The target was a bacterial protein containing an Activator of Hsp90 ATPase homologue 1/2-like C-terminal domain, and the binder was a nanobody of 122 residues.

Target sequence: MTTKSEKPVHVYRVHIKATPEAVWDAITKPEWIERYGYCARAEYDLRPGGKYQAFANTEMAQHGGPNVIIDGEVIEADPPRKLVQTWRILWDPEMKEEGFRRLTWEIEVSPYGITSLTVTHEVGDAPKTAAITSGAIKEAGGGWSYILSDLKTLLETGKTLSAA

Starting nanobody: EVQLVESGGGLVQPGRSLTLSCAASGFTFSGNETGWYRQAPGKQRELVAAIKDGVTNYADSVKGRFTISRDNAKNSIYLQMNSLRPEDTALYYCALRIKFRAGPFHILMRYWGQGTQVTVSS

Folding the sequences together gives this model.
């Protein structure tokens, strides 16, 4: 008896009382990205083939870890609606070896002016990466679910979850 | 810069003993999760022995034969391997996992040595 092969895909959705443009800026602009989640310095070249990089903070750099802790390539950028990229964790050699995975951000506005943000992370054959991003490693934090909740709170209230 | 340097690998006969050593520089083993992993040809890297929060943990296949220890003064860890078997043949890696704060989260950065080869053959 054979079973169908499945490639795990993790889907996260939040609803945000903010404009699609504000959500787009919070995902893509360095001055916003550093304010929530991991609070990382990160940069996009928002064109097909452009780089995405997130950088180690001062403490990590002092201890000789990689300067770039996440990297990827932009596949498609359709502001303010859709960003498709590759995405790879670099701070653990085993996760780096799992390689790039597709990460898709989709922003839709409802007829009532509520913005829906959907993150789709293809994690097939990347179980160590998936464990981090799903929040299964409690020491590391809450993964995409927490990051998106933090983003929502920041945009709606001006403060992150930990600052409230 | 964190560096881990393993030593003590070699070719040994079944039933014999071997001690692996790992010296760290740039950070300490004390207070951090540390351990030994191994990778045999064609297999995934697997945990052999670890120290986390003062508690040792061993893979089932090595319990009673292998012992991990830590010498904080020398900033080193050791793996005493007794009653070696051909299936223990692998490249053995020392690992150190350091928890860095990143906003309200942590990044669990893992450092590996280059590995030291253990071959158990008659």
């Amino acid at each position: 008896m054979t079973t169908k092969s499945e490639k795990p895909v993790h889907v996260y959705r939040v609803h945000i009382k903010a404009t699609p443009e504000a959500v787009w800026d919070a995902i893509t602009k360095p001055e916003w990205i550093e304010r929530y989640g991991y609070c990382a310095r990160a940069e996009y070249d928002l064109r097909p083939g452009g780089k995405y990089q997130a950088f180690a903070n001062t403490e990590m750099a002092q201890h000789g870890g990689p300067n770039v802790i996440i990297d990827g390539e932009v596949i498609e950028a359709d502001p303010p609606r859709k960003l498709v990229q590759t995405w790879r964790i670099l701070w653990d050699p085993e996760m780096k070896e799992e390689g790039f995975r597709r990460l898709t951000w989709e922003i839709e506005v409802s007829p009532y002016g509520i913005t829906s943000l959907t993150v789709t992370h293809e994690v097939g054959d990347a179980p160590k990466t998936a464990a981090i991003t799903s929040g299964a490693i409690k020491e590391a934090g809450g993964g995409w679910s927490y990051i998106l909740s933090d983003l929502k709170t920041l945009l709606e209230t001006g403060k992150t979850l930990s600052a409230a | 810069e964190v560096q881990l340097v393993e030593s003590g690998g070699g070719l040994v006969q079944p039933g014999r003993s071997l001690t692996l050593s790992c010296a760290a520089s740039g950070f300490t083993f004390s207070g951090n999760e540390t351990g030994w992993y191994r990778q045999a040809p064609g297999k995934q890297r697997e945990l052999v022995a670890a120290i986390k929060d003062g508690v040792t943990n061993y893979a089932d296949s090595v319990k009673g034969r292998f012992t991990i220890s830590r010498d904080n003064a020398k900033n080193s860890i050791y793996l005493q391997m007794n009653s070696l078997r051909p299936e223990d043949t692998a490249l053995y890696y020392c690992a150190l996992r350091i928890k860095f704060r990143a906003g309200p989260f942590h990044i669990l950065m893992r450092y590996w040595g280059q590995g030291t080869q253990v071959t158990v053959s008659s």

In the starting complex, the nanobody's CDR3 loop made most of the contacts. It covered a hydrophobic patch formed by target Tyr38, Met60 and Trp91, and reached target His63 and the stretch from Glu139 to Ile147. The site also carried several acidic residues, including Glu59, Asp92 and Glu94. Numbering is sequential along each chain and follows no antibody scheme.

All the structures here were models, and every outcome was predicted from them rather than measured.

## Candidate 1: Phe105 to Gln

Binder Phe105, in CDR3, lay against target Gly37, Tyr38, Gly141, Tyr146 and Ile147. Swapping it for glutamine was expected to help, and this became the best design so far.

Gln105 stayed against target Tyr38, Gly141 and Tyr146 and added a hydrogen bond to the backbone of Gly142. Nearby, binder Pro104 met target Ser162, while binder His106 lost its backbone bond to target Ala140. Glycines leave their backbone accessible, so an amide that could both pack and hydrogen-bond probably suited this spot better than a plain ring.

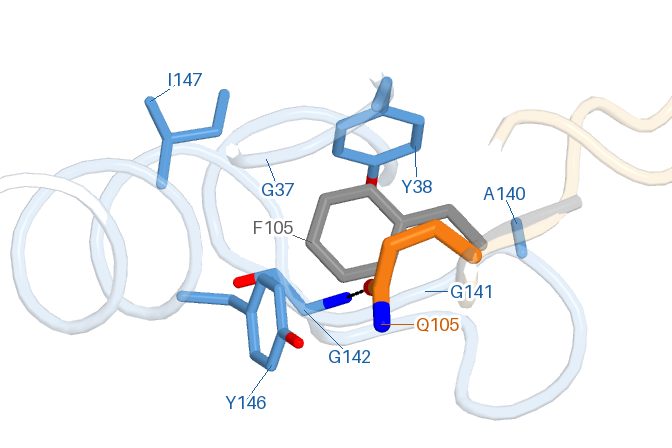
Phe105 to Gln, with the old side chain in gray, the new one in orange, and target residues including Tyr38, Gly142 and Tyr146 in blue. Throughout, dashed lines are the polar contacts of just the one model drawn; the text counts only contacts that most of the models share.

## Candidate 2: Gly103 to Glu

Gly103 in CDR3, which only grazed target Tyr38 and Cys39, was changed to glutamate. The calculation strongly disfavored the swap, and glycine stayed.

The glutamate made only glancing contact with target Gly37 and Cys39. Binder Gln105 and His106 picked up contacts, but binder Arg101 lost its bond to target Asn57, and Pro104 left target Ser162. The loop may have needed glycine's flexibility, and an added negative charge may also have been unwelcome at an acidic site.

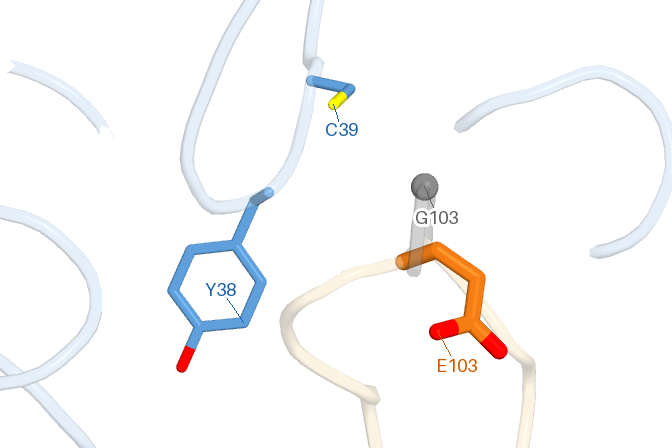
Gly103 to Glu beside target Tyr38 and Cys39.

## Candidate 3: Gly103 to Arg and Leu108 to Phe

The same glycine became arginine, and CDR3 Leu108 became phenylalanine. The leucine had made a backbone hydrogen bond to target Trp91 and rested on Glu139 and Ala140. This candidate was predicted to bind far more weakly, and neither swap was kept.

The modeling could not place the binder reliably, so there were no new contacts to interpret. Losing Gly103 was a plausible cause, but its effect could not be separated from that of Phe108.

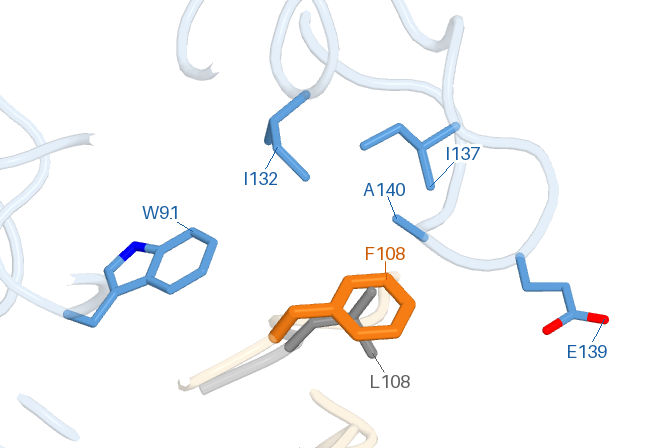
Leu108 to Phe, with target Trp91, Glu139 and Ala140.

## Candidate 4: His106 to Leu

Leucine replaced CDR3 His106, which sat at the fringe of target Tyr38, Glu139, Ala140 and Gly141. The swap was expected to hurt and was dropped.

Leu106 brushed the same residues just as lightly, so the contacts did not explain the loss. A polar side chain may simply have been more comfortable in such a loosely packed position.

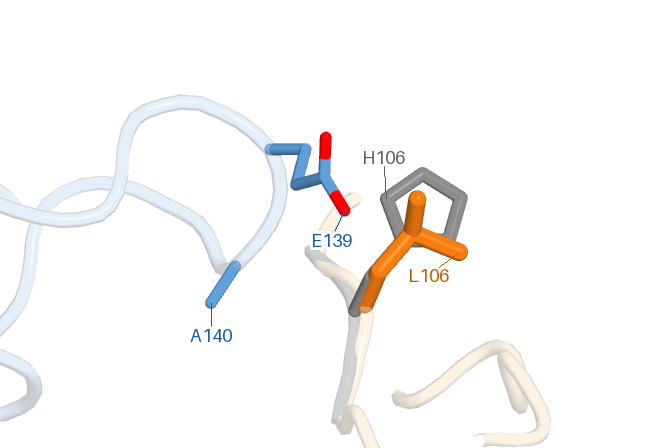
His106 to Leu near target Glu139 and Ala140.

## Candidate 5: Arg110 to Gly

Arg110, late in CDR3, formed a salt bridge with target Glu94, and a swap to glycine removed that side chain entirely. The result was predicted to bind more tightly and became the best design so far.

Gly110 made a backbone-to-backbone hydrogen bond with target Trp91. Binder Arg97 now paired with target Asp92 and Glu94, and framework Arg45 with target Glu97, although binder Leu108 slipped off target Glu139. Removing the bulky side chain probably let this part of the nanobody settle so that other basic residues could reach the acidic patch.

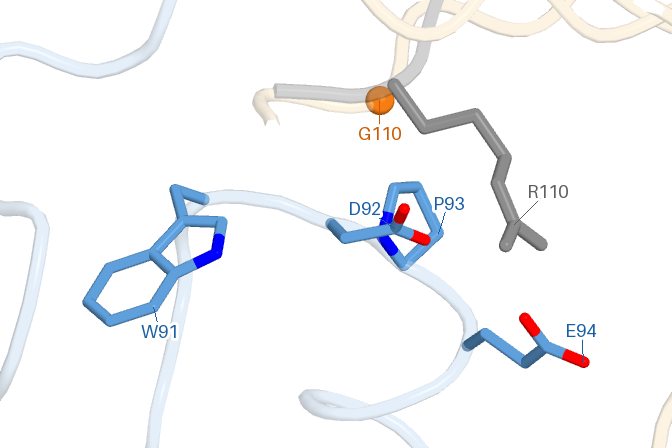
Arg110 to Gly alongside target Trp91, Asp92, Pro93 and Glu94.

## Candidate 6: Phe27 to His

In CDR1, Phe27 leaned on target His63 and was swapped for histidine. Predicted binding was essentially unchanged, so phenylalanine remained.

His27 only skimmed target His63. Since loosening this contact cost so little, it was probably a minor part of the interface.

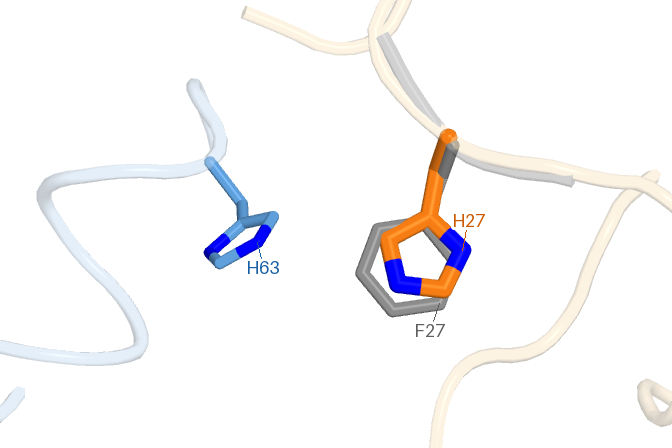
Phe27 to His next to target His63.

## Candidate 7: Arg97 to Lys and Tyr111 to Phe

Both ends of CDR3 changed together. Arg97, salt-bridged to target Asp92 and Glu94, became lysine, and Tyr111, hydrogen-bonded to the backbone of target His63, became phenylalanine. The calculation favored the pair, and both were carried into the best design so far.

Lys97 preserved the salt bridges, Phe111 lay along target His63, Gly64 and Gly65, and binder Gly110 gained a backbone hydrogen bond to target Asp92. Without its hydroxyl, the ring may have sat more snugly on that glycine-rich turn, but neither swap was tested alone, so neither could take the credit.

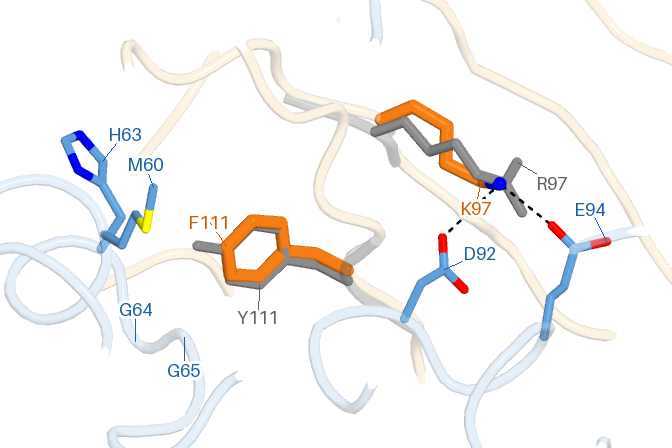
Arg97 to Lys and Tyr111 to Phe, with target His63, Gly64, Gly65, Asp92 and Glu94.

## Candidate 8: Phe111 to Glu

Binder Phe111, spread across target His63 to Gly65, was next changed to glutamate. Much weaker binding was predicted, and the ring was retained.

Glu111 hardly reached target His63. Framework Val2 also lost its backbone bond to that histidine, and binder Arg45 no longer packed against target Glu97. The turn appeared to need a broad, flat partner, which a flexible, charged side chain could not provide.

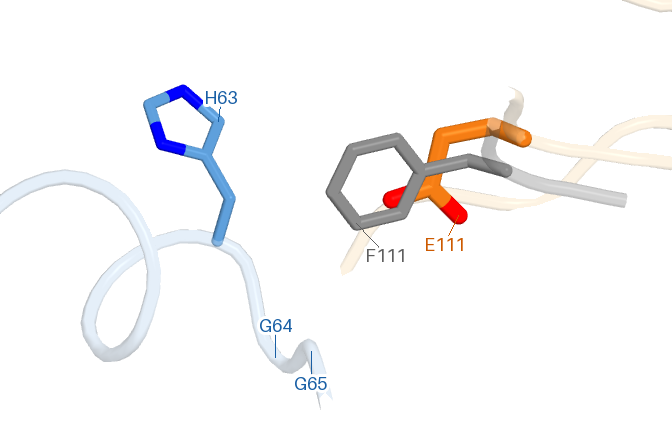
Phe111 to Glu at target His63, Gly64 and Gly65.

## Candidate 9: Phe100 to Leu

CDR3 Phe100, in contact with target Glu59, Met60 and His63, was trimmed to leucine. The calculation saw little difference, and the swap was not adopted.

Leu100 held on to target Glu59 and Met60 but not His63, and binder Phe111 lost contact with target Gly64. Meanwhile binder Arg101 formed a salt bridge with target Glu59, which may have offset the lost packing.

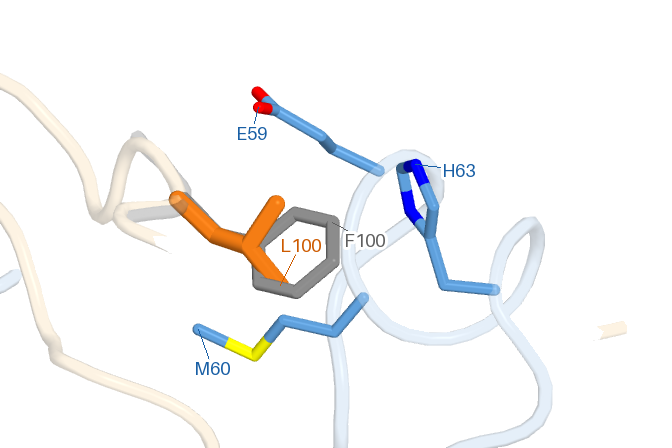
Phe100 to Leu among target Glu59, Met60 and His63.

## Candidate 10: Ala102 to Leu

Ala102 in CDR3 touched target Tyr38 and was enlarged to leucine. This was expected neither to help nor to hurt, and alanine stayed.

Leu102 extended to target Met60 as well, and binder Gly103 gained a backbone bond with target Tyr38. There was evidently room for a larger side chain, but the added contacts brought no clear predicted benefit.

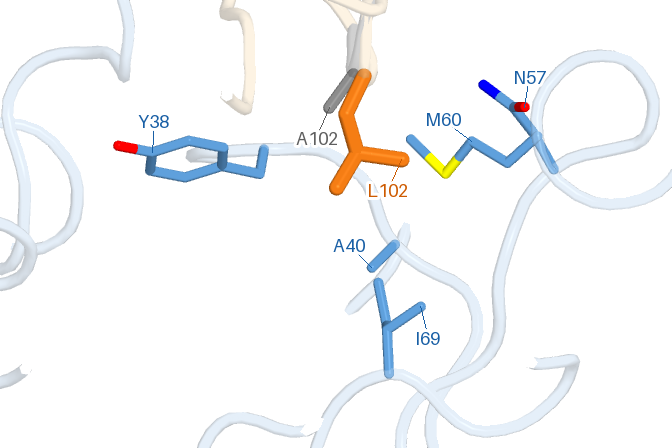
Ala102 to Leu, with target Tyr38, Asn57, Met60 and Ile69.

## Candidate 11: Leu108 to Phe and Gly110 to Arg

This candidate put phenylalanine at binder position 108 and returned arginine to 110. Leu108 and Gly110 had both made backbone hydrogen bonds to target Trp91, and Gly110 also to Asp92. The combination was heavily disfavored by the calculation and was discarded.

Phe108 kept its backbone bond and lay on target Glu139 and Ala140, while Arg110 paired with target Asp92 and Glu94. However, binder Lys97 lost its bridge to Asp92, and binder Arg45 parted from target Glu97. The arginine may have competed with Lys97 for the same acids, though this pair alone could not show which swap was responsible.

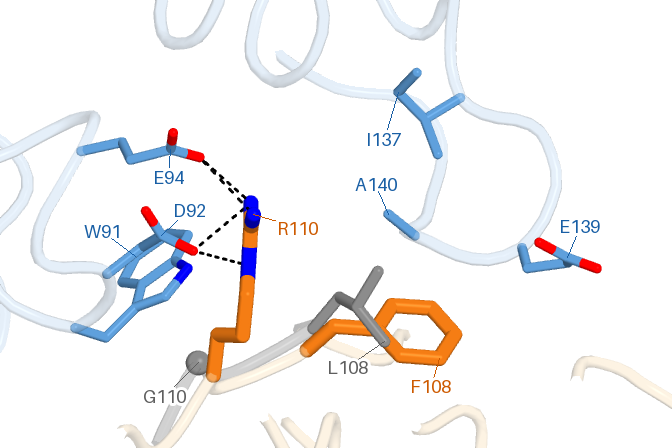
Leu108 to Phe and Gly110 to Arg, with target Trp91, Asp92, Glu94, Glu139 and Ala140.

## Candidate 12: Gly110 to Arg

Here binder Gly110, with its backbone bonds to target Trp91 and Asp92, became arginine while Leu108 was left alone. The candidate was predicted to bind more weakly, so glycine was kept.

Arg110 retained the Trp91 bond and bridged to target Asp92 and Glu94, yet binder Arg45 again lost target Glu97. The local salt bridges apparently did not repay the disturbance elsewhere. The penalty was smaller than in candidate 11, suggesting that Phe108 had added a cost of its own there.

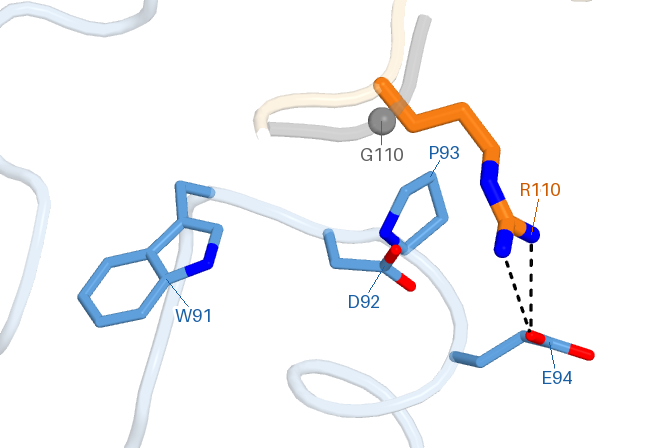
Gly110 to Arg beside target Trp91, Asp92, Pro93 and Glu94.

## Candidate 13: Phe100 to Tyr

A swap to tyrosine added a hydroxyl to binder Phe100, the ring resting on target Glu59, Met60 and His63. The prediction came out about level, leaving the best design so far unchanged.

Tyr100 kept that packing and hydrogen-bonded to target His63. Binder Arg101 gained a backbone bond to target Glu59, while Phe111 drew away from target Gly64. With leucine, phenylalanine and tyrosine faring alike, their shared coverage of Glu59 and Met60 seemed sufficient.

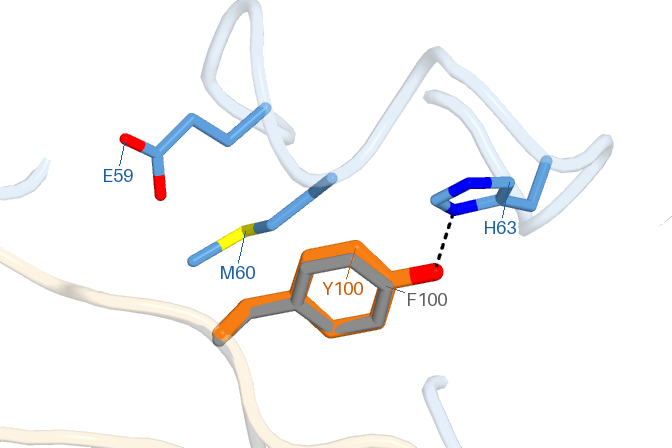
Phe100 to Tyr among target Glu59, Met60 and His63.

## Candidate 14: Gly110 to Asn

Asparagine was placed at binder Gly110, where the backbone met target Trp91 and Asp92. It was expected to hurt badly and was not carried forward.

Asn110 made only faint contact with those residues, without the backbone bonds. The salt bridges from binder Arg45 to target Glu97 and from binder Lys97 to target Asp92 disappeared, although binder Glu1 gained a backbone bond with target Gln62. Since a neutral side chain also did poorly here, the difficulty was more likely space or backbone shape than charge alone.

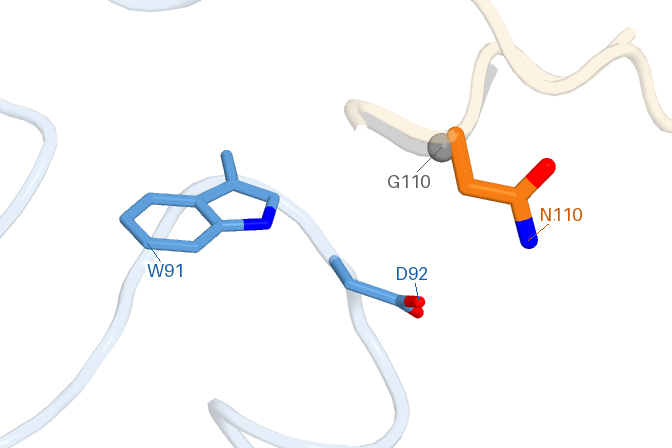
Gly110 to Asn next to target Trp91 and Asp92.

## Candidate 15: Gln105 to His

Binder Gln105, which sat against target Tyr38 and Tyr146 and hydrogen-bonded to the Gly142 backbone, was swapped for histidine. The calculation disfavored this, and glutamine stayed.

His105 contacted target Tyr38, Gly141 and Tyr146 but made no bond to Gly142. Both rings tried here lacked that bond and both trailed glutamine, which pointed to the reach and geometry of the amide as the useful feature.

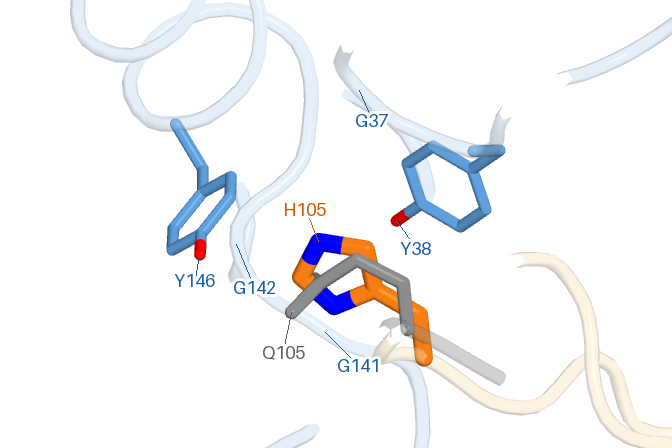
Gln105 to His, with target Tyr38, Gly141, Gly142 and Tyr146.

## Candidate 16: Arg101 to Ser

CDR3 Arg101, whose backbone hydrogen-bonded to target Asn57, was shortened to serine. Predicted binding barely moved, and arginine was left in place.

Ser101 made the same bond. A contact made through the main chain would explain why the side chain mattered so little.

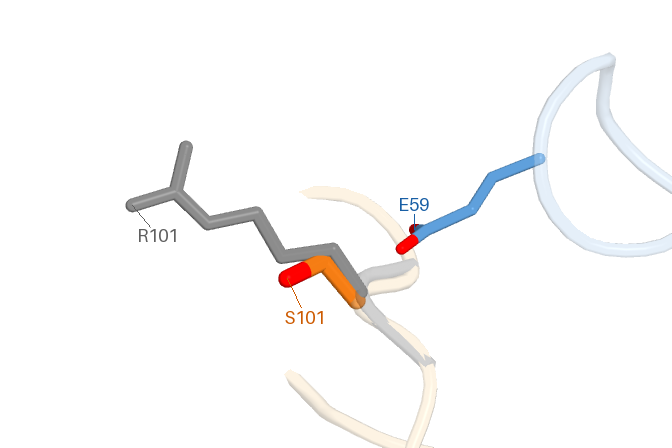
Arg101 to Ser near target Glu59.

## The best design and what the target wanted

The best design overall was candidate 7, which carried Arg97 to Lys, Phe105 to Gln, Arg110 to Gly and Tyr111 to Phe. It was predicted to bind far more tightly than the starting nanobody, and its interface was modeled with confidence.

Final nanobody: EVQLVESGGGLVQPGRSLTLSCAASGFTFSGNETGWYRQAPGKQRELVAAIKDGVTNYADSVKGRFTISRDNAKNSIYLQMNSLRPEDTALYYCALKIKFRAGPQHILMGFWGQGTQVTVSS

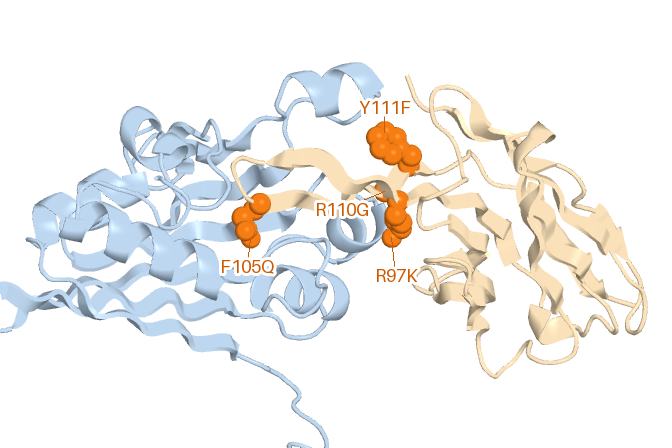
The whole final complex, with the target in pale blue, the binder in pale orange, and the side chains that differ from the start as orange spheres.

The predictions favored a CDR3 with a hydrophobic center and well-placed polar contacts around it. Binder Ile107 and Met109, which were never varied, together covered target Tyr38, Met60 and Trp91. Glutamine was preferred at binder position 105, where it reached the backbone of target Gly142, and an aromatic ring at 111, against target His63 to Gly65. At the acidic patch, the favored arrangement was glycine at binder 110, with its backbone bonded to target Trp91 and Asp92. That left a basic residue at binder 97 to pair with target Asp92 and Glu94, and framework Arg45 to pair with target Glu97.

Binder positions 27, 100, 101 and 102 tolerated the swaps tried without any clear gain. The calculations argued against a side chain at 110, an acid at 111, a ring at 105, leucine at 106 and glutamate in place of Gly103, and probably also against arginine at 103 and phenylalanine at 108. An extra local contact was no guarantee of tighter predicted binding, particularly when it came at the expense of contacts elsewhere in the interface.